Engineer: The target is a DinB-like domain-containing protein from Armatimonadota: MSNQLQMGLSELFREVFEGVAPEASGTWFVQGKEAIFDAVQQLPAADASVRKCGMSASIGAHVRHLCYYLQLFNANLREENPDSDWEGSWAVQEFDEESWQRLREELREEYDFAVDWYRSEPTYVDDEQAIYAIANLAHAAYHLGAIRALLPVAGRS

The starting minibinder has 65 residues: MERLTEEEREELFKKEDKIARQVDEKFDAAMKTGDGEEARRQLREILALLKELSEINDYILEHSQ

The two are predicted to dock like this:
């Protein structure tokens, strides 16, 4: 029983970024190629850079902020205290193909570190870490939803 | 189900922007406090704000297809 919630969080975190595991019997967040990496993998930098129709942030800005959020989460797991720059994390709205590819690679790296942590049985030392792990998952799920809501506007309006 | 007008989408995005900045500030506070009770309070508030954001995103997505 004690490991099933942690395994569930790990599976949900993976689903948000990579989609359902091959052995999974169902889905919670995605029903196909709708996970974060699938949504952004083939997206041209021009489409990731669009801000129109009242958009406060481009898809690329959402990805950059999500990456920054994971970087802070991972730094906390390493017991580090980096300075934060939340306004800076949203500041870059436009990307060329090179910077867009670098960002997607960076996001993958931060995700790989975080998902390995979620898969580590007895990683939670107290209720605070458990709540933090849940908040991090919920934040990632928010960005999945935001990116999906922006795809029809940014690339195919 | 009706598609959102451009003006309606703009208002929803503005609302999301405000909520997202609150999430950023509270997440930062939660990570920097040395007080576990304060951290738990901030994280609970973050989850409530993220739920609100998710509801807005679901609405936008449902009315954009």

What is the site like?

Analyst: It is mostly helical, mixing aromatic side chains with small alanine and glycine residues, and includes some loops. The starting binder cannot be placed on it reliably. All structures and outcomes here are computed predictions, untested by experiment.

Engineer: What does changing binder Val23 to Phe do?

Analyst: The design is predicted to bind better. It now has a defined pose, with Phe23, in its first helix, against target Ala138 and His139. The ring probably reaches a surface that valine cannot. This becomes the working design.

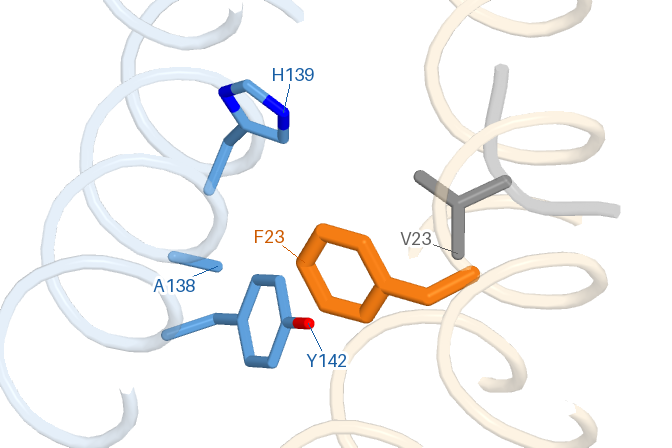
Val23 to Phe, with the old side chain gray, the new one orange, and target Ala138, His139 and Tyr142 blue. Here and below, any dashes link polar atoms that lie close in one sampled model; the description keeps to bonds found in a majority of the models.

Engineer: And Lys32 to Gly, further along that helix?

Analyst: Predicted binding improves, so it is kept. Lysine's hydrogen bond to target Ser84 goes, and glycine only grazes target Tyr132. However, binder Asp24 and Asp28 gain packing and a hydrogen bond, respectively, with target Tyr69, while binder Arg9 meets target Cys53. Removing the side chain may let the helix settle differently.

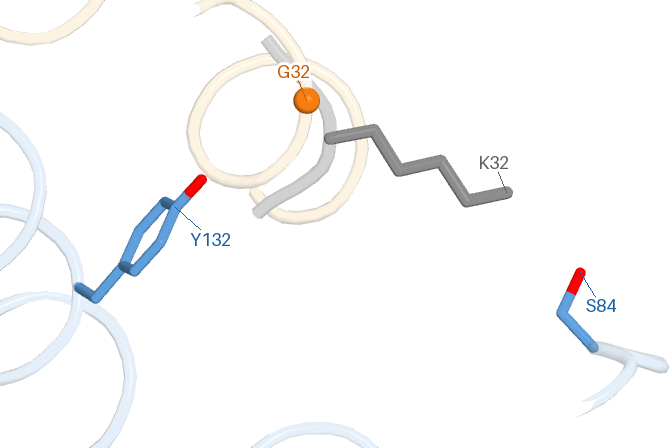
Lys32 to Gly, with target Ser84 and Tyr132.

Engineer: In the second helix, what about Arg40 to Asn?

Analyst: It is predicted to bind worse, and Arg40 stays. Either residue only brushes target Ile131. Binder Asp17 gains contact with target Ser56, but binder Gly34 loses its backbone hydrogen bond to target Glu128, and binder Asn57 leaves target Ala146. Asparagine's weaker helix preference could contribute.

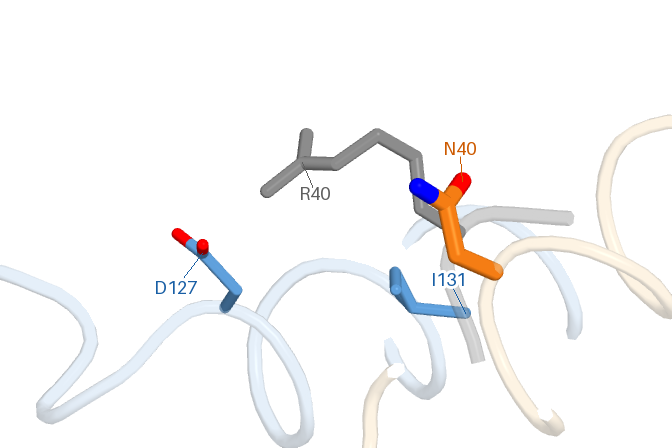
Arg40 to Asn, with target Asp127 and Ile131.

Engineer: How does Phe23 to His fare?

Analyst: Far worse in predicted binding. Histidine keeps target His139 but loses Ala138, and packing elsewhere on target Tyr69 and Tyr142 is reduced. A smaller, more polar ring seems a poor match for alanine's methyl group.

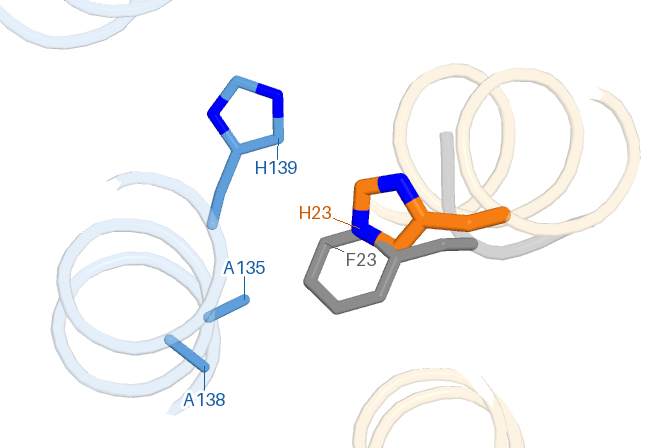
Phe23 to His, with target Ala135, Ala138 and His139.

Engineer: What about Arg40 to Ile?

Analyst: It is predicted to bind much worse, with no dependable pose. Arginine's light touch on target Ile131 does not explain so large an effect.

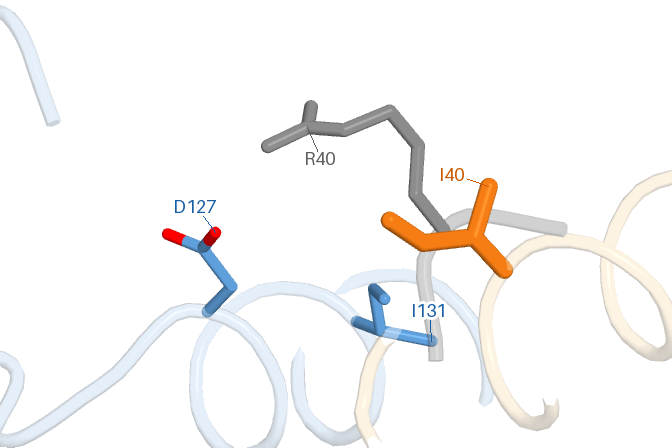
Arg40 to Ile, with target Asp127 and Ile131.

Engineer: And Glu16 to Ile, in the first helix?

Analyst: Expected binding falls sharply, and the placement becomes uncertain. Glutamate only skims target Tyr142 and Ala146, so it may occupy a water-exposed rim better suited to a polar side chain.

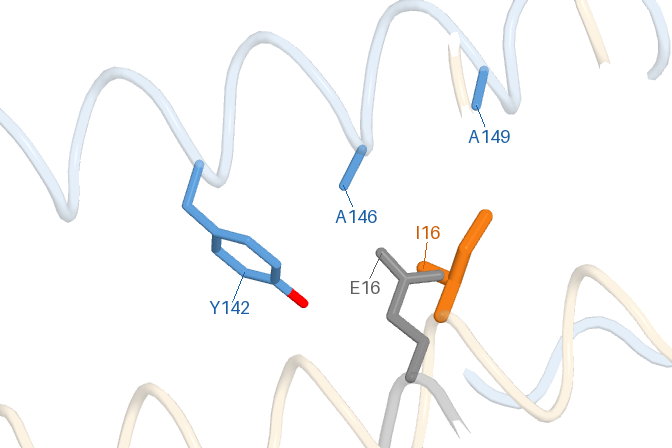
Glu16 to Ile, with target Tyr142, Ala146 and Ala149.

Engineer: What happens with Leu50 to Ile, in the second helix?

Analyst: Much worse binding is predicted. Leucine rests against target Ala138 and Tyr142, whereas the variant has no reliable pose. Isoleucine is the same size but branches nearer the backbone, which suggests that shape matters here.

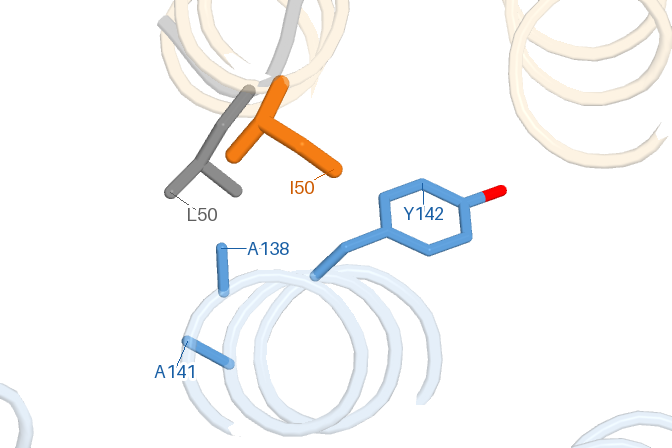
Leu50 to Ile, with target Ala138, Ala141 and Tyr142.

Engineer: And Phe23 to Trp?

Analyst: That is predicted to bind far worse, without a clear placement. Tryptophan may be too bulky for the space by target Ala138 and His139. With valine apparently too short and histidine too polar, the working design keeps Phe23.

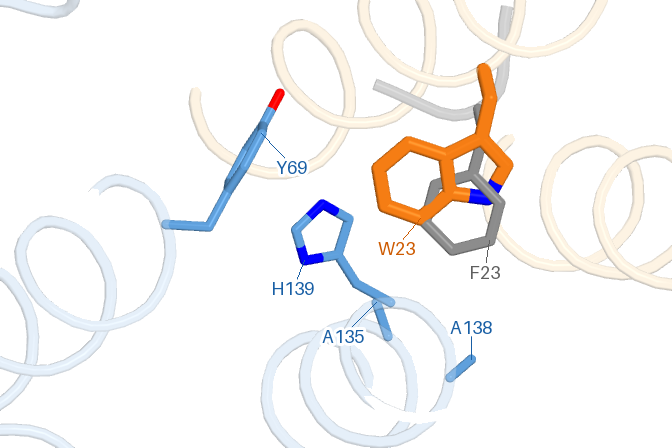
Phe23 to Trp, with target Tyr69, Ala135, Ala138 and His139.

Engineer: What does Met31 to Tyr do in the first helix?

Analyst: Predicted binding is about the same. Tyrosine still lies against target Tyr132 and also reaches Asn76, while binder Arg40 settles onto target Ile131. The backbone hydrogen bond to Tyr132 disappears, perhaps cancelling those gains. Met31 stays.

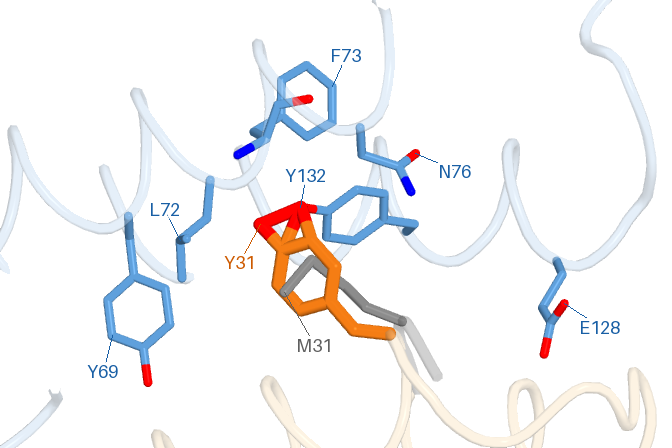
Met31 to Tyr, with target residues including Phe73, Asn76 and Tyr132.

Engineer: How about Ala20 to Gly, in the same helix?

Analyst: This is predicted to bind better and joins the working design. Alanine's packing against target Tyr142 dwindles to a light touch, and binder Glu6 and Arg9 leave target Cys53. Those losses do not explain the gain, though removing the methyl group might ease crowding at Tyr142.

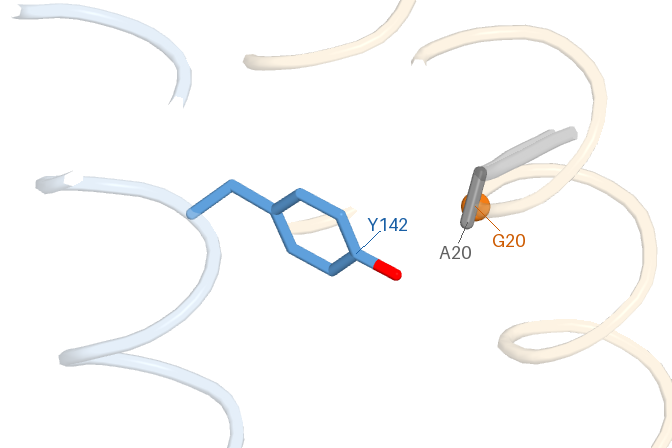
Ala20 to Gly, with target Tyr142.

Engineer: And Ile46 to Val, in the second helix?

Analyst: Modelled binding hardly changes, so Ile46 stays. Isoleucine grazes target Ala135 and Ala138, valine only Ala138. Among other shifts, binder Phe13 gains target Val153, while binder Asp24 loses a hydrogen bond to target His139. The position seems peripheral enough to tolerate trimming.

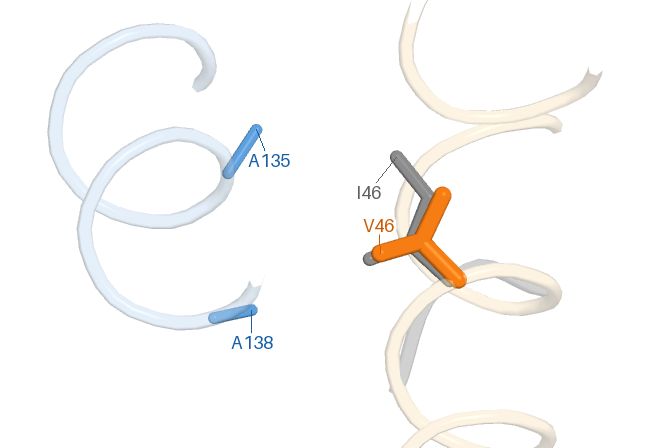
Ile46 to Val, with target Ala135 and Ala138.

Engineer: This round pairs Phe13 to Trp with Gly20 to Leu. What happens?

Analyst: The pair is predicted to bind far worse, leaving no trustworthy pose. Phe13 sits against target Gly54, Met55 and Leu150, and Gly20 lies beside target Tyr142. Either enlargement could crowd the first helix off the target, but their effects cannot be separated.

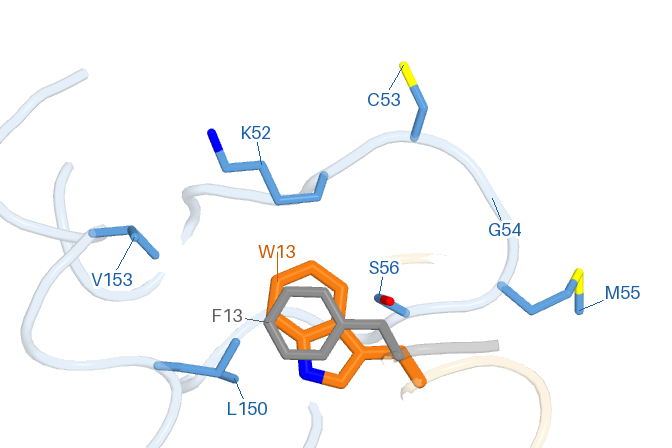
Phe13 to Trp, with target residues including Gly54, Met55 and Leu150.

Engineer: What about Ala39 to Val, in the second helix?

Analyst: Predicted binding is much worse, and the pose is unresolved. Alanine fits against target Ile131, where there may be no room for a branched side chain.

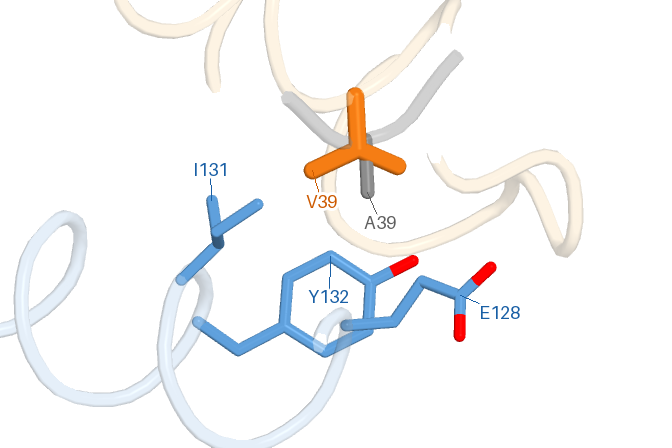
Ala39 to Val, with target Glu128, Ile131 and Tyr132.

Engineer: And Leu43 to Phe together with Leu61 to Ile?

Analyst: They are predicted to bind far worse, with no settled placement. These leucines lie far apart on the second helix, Leu43 on target Ile131, Ile134 and Ala135, and Leu61 on target Arg148 and Pro152. Added bulk, altered branching or both could be responsible.

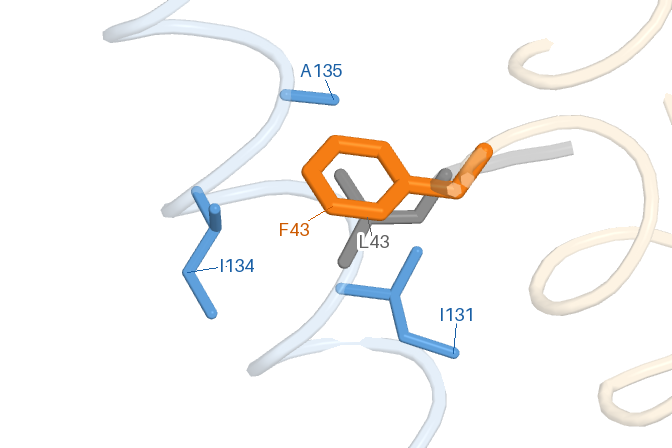
Leu43 to Phe, with target Ile131, Ile134 and Ala135.

Engineer: What does Asp17 to Leu do in the first helix?

Analyst: It greatly worsens predicted binding, and no convincing pose remains. Aspartate forms a hydrogen bond with Ser56 in a target loop. Leucine's side chain cannot, which plausibly contributes.

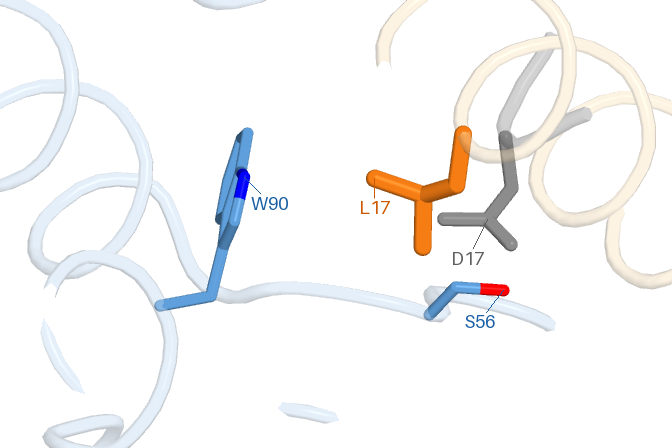
Asp17 to Leu, with target Ser56 and Trp90.

Engineer: How does Arg40 to Ile fare now that the working design has Gly20?

Analyst: Again it is predicted to bind far worse and cannot be placed reliably. Here arginine forms a salt bridge with target Asp127 and leans on Ile131. Losing the charge may matter, but both earlier replacements also suffer with no bridge to lose, so arginine's helix preference may count too.

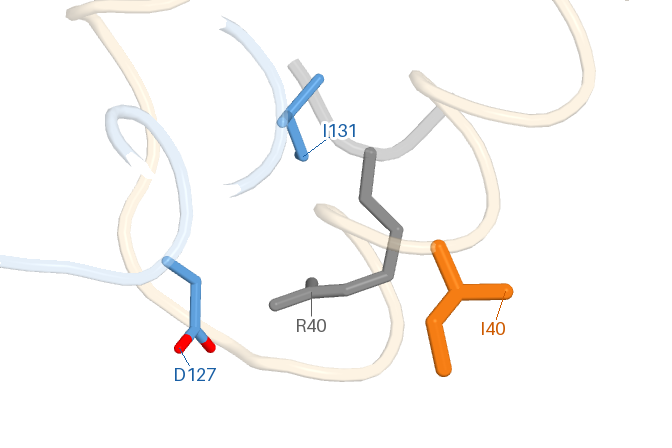
Arg40 to Ile, with target Asp127 and Ile131.

Engineer: What about Phe27 to Tyr, in the first helix?

Analyst: Better binding is predicted, and the substitution is carried forward. The ring keeps target Tyr69, Ala135 and His139 but leaves Tyr132 and Asn136, and binder Asp35 loses a backbone hydrogen bond to target Glu128. No hydrogen bond to the target appears for the new hydroxyl, so the contacts leave the gain unexplained.

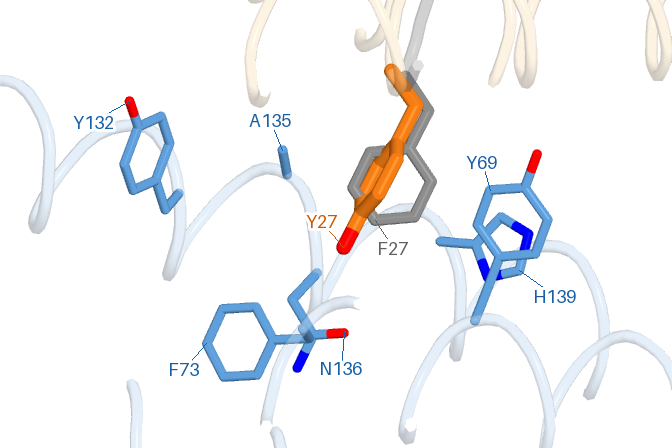
Phe27 to Tyr, with target residues including Tyr69, Ala135 and His139.

Engineer: And Glu6 to Asp with Ser54 to Trp?

Analyst: Together they are predicted to bind better, and both are kept. In the first helix, Asp6 gives up glutamate's faint contact with target Cys53. In the second, serine has no steady partner, whereas Trp54 covers target Phe29, Ala141, Leu144, Gly145 and Arg148. Burying this largely nonpolar patch is a plausible cause, although neither substitution is tried alone.

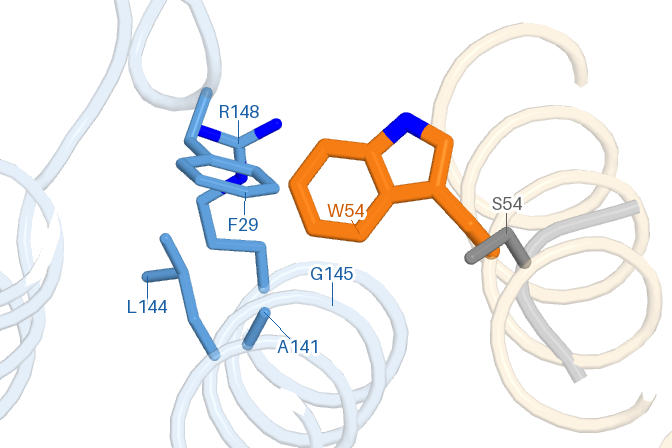
Ser54 to Trp, with target Phe29, Ala141, Leu144, Gly145 and Arg148.

Engineer: What does Ala39 to Gly do?

Analyst: Predicted binding stays about level, and Ala39 is retained. Contact with target Ile131 becomes faint. Given the valine result, this position seems to tolerate losing bulk much more readily than gaining it.

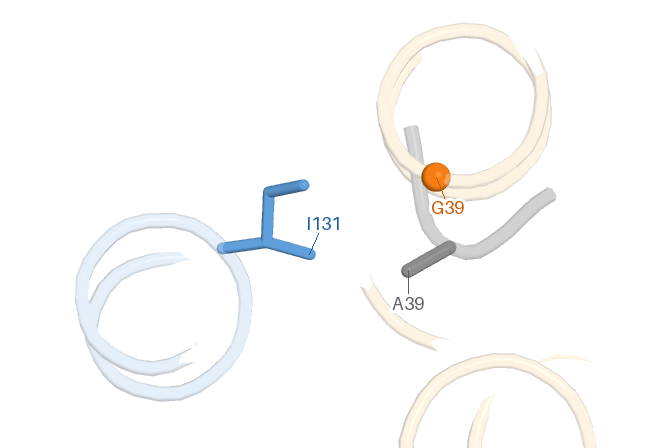
Ala39 to Gly, with target Ile131.

Engineer: Which design is best overall?

Analyst: The one carrying Val23 to Phe, Lys32 to Gly, Ala20 to Gly, Phe27 to Tyr, Glu6 to Asp and Ser54 to Trp. It is predicted to bind far better than the start, with a confidently modelled interface. Its sequence is: MERLTDEEREELFKKEDKIGRQFDEKYDAAMGTGDGEEARRQLREILALLKELWEINDYILEHSQ

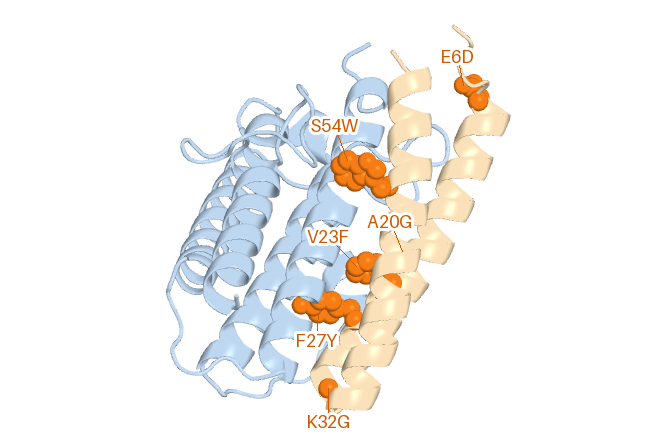
The final complex, with the target pale blue, the binder pale orange and side chains that differ from the start as orange spheres.

Engineer: So what does this target want from a binder?

Analyst: The predictions favor closely fitted, largely nonpolar side chains along the target surface from Ile131 to Pro152. On the binder, that means Phe23 and Tyr27 beside target His139, and leucine at 50. Phe13, Leu43, Trp54 and Leu61 extend the packing, though they are varied only in paired substitutions.

Polar binder residues complete the interface: Asp17 by target Ser56, Arg40 paired with target Asp127, and hydrogen bonds from Asp24 to target His65, Trp86 and His139 and from Asp28 to target Tyr69 and Ser84.

The predictions also favor glycine at binder positions 20 and 32, and a small residue at 39. They argue against aliphatic replacements at 16, 17 and 40, asparagine at 40, valine at 39, isoleucine at 50, and histidine or tryptophan at 23.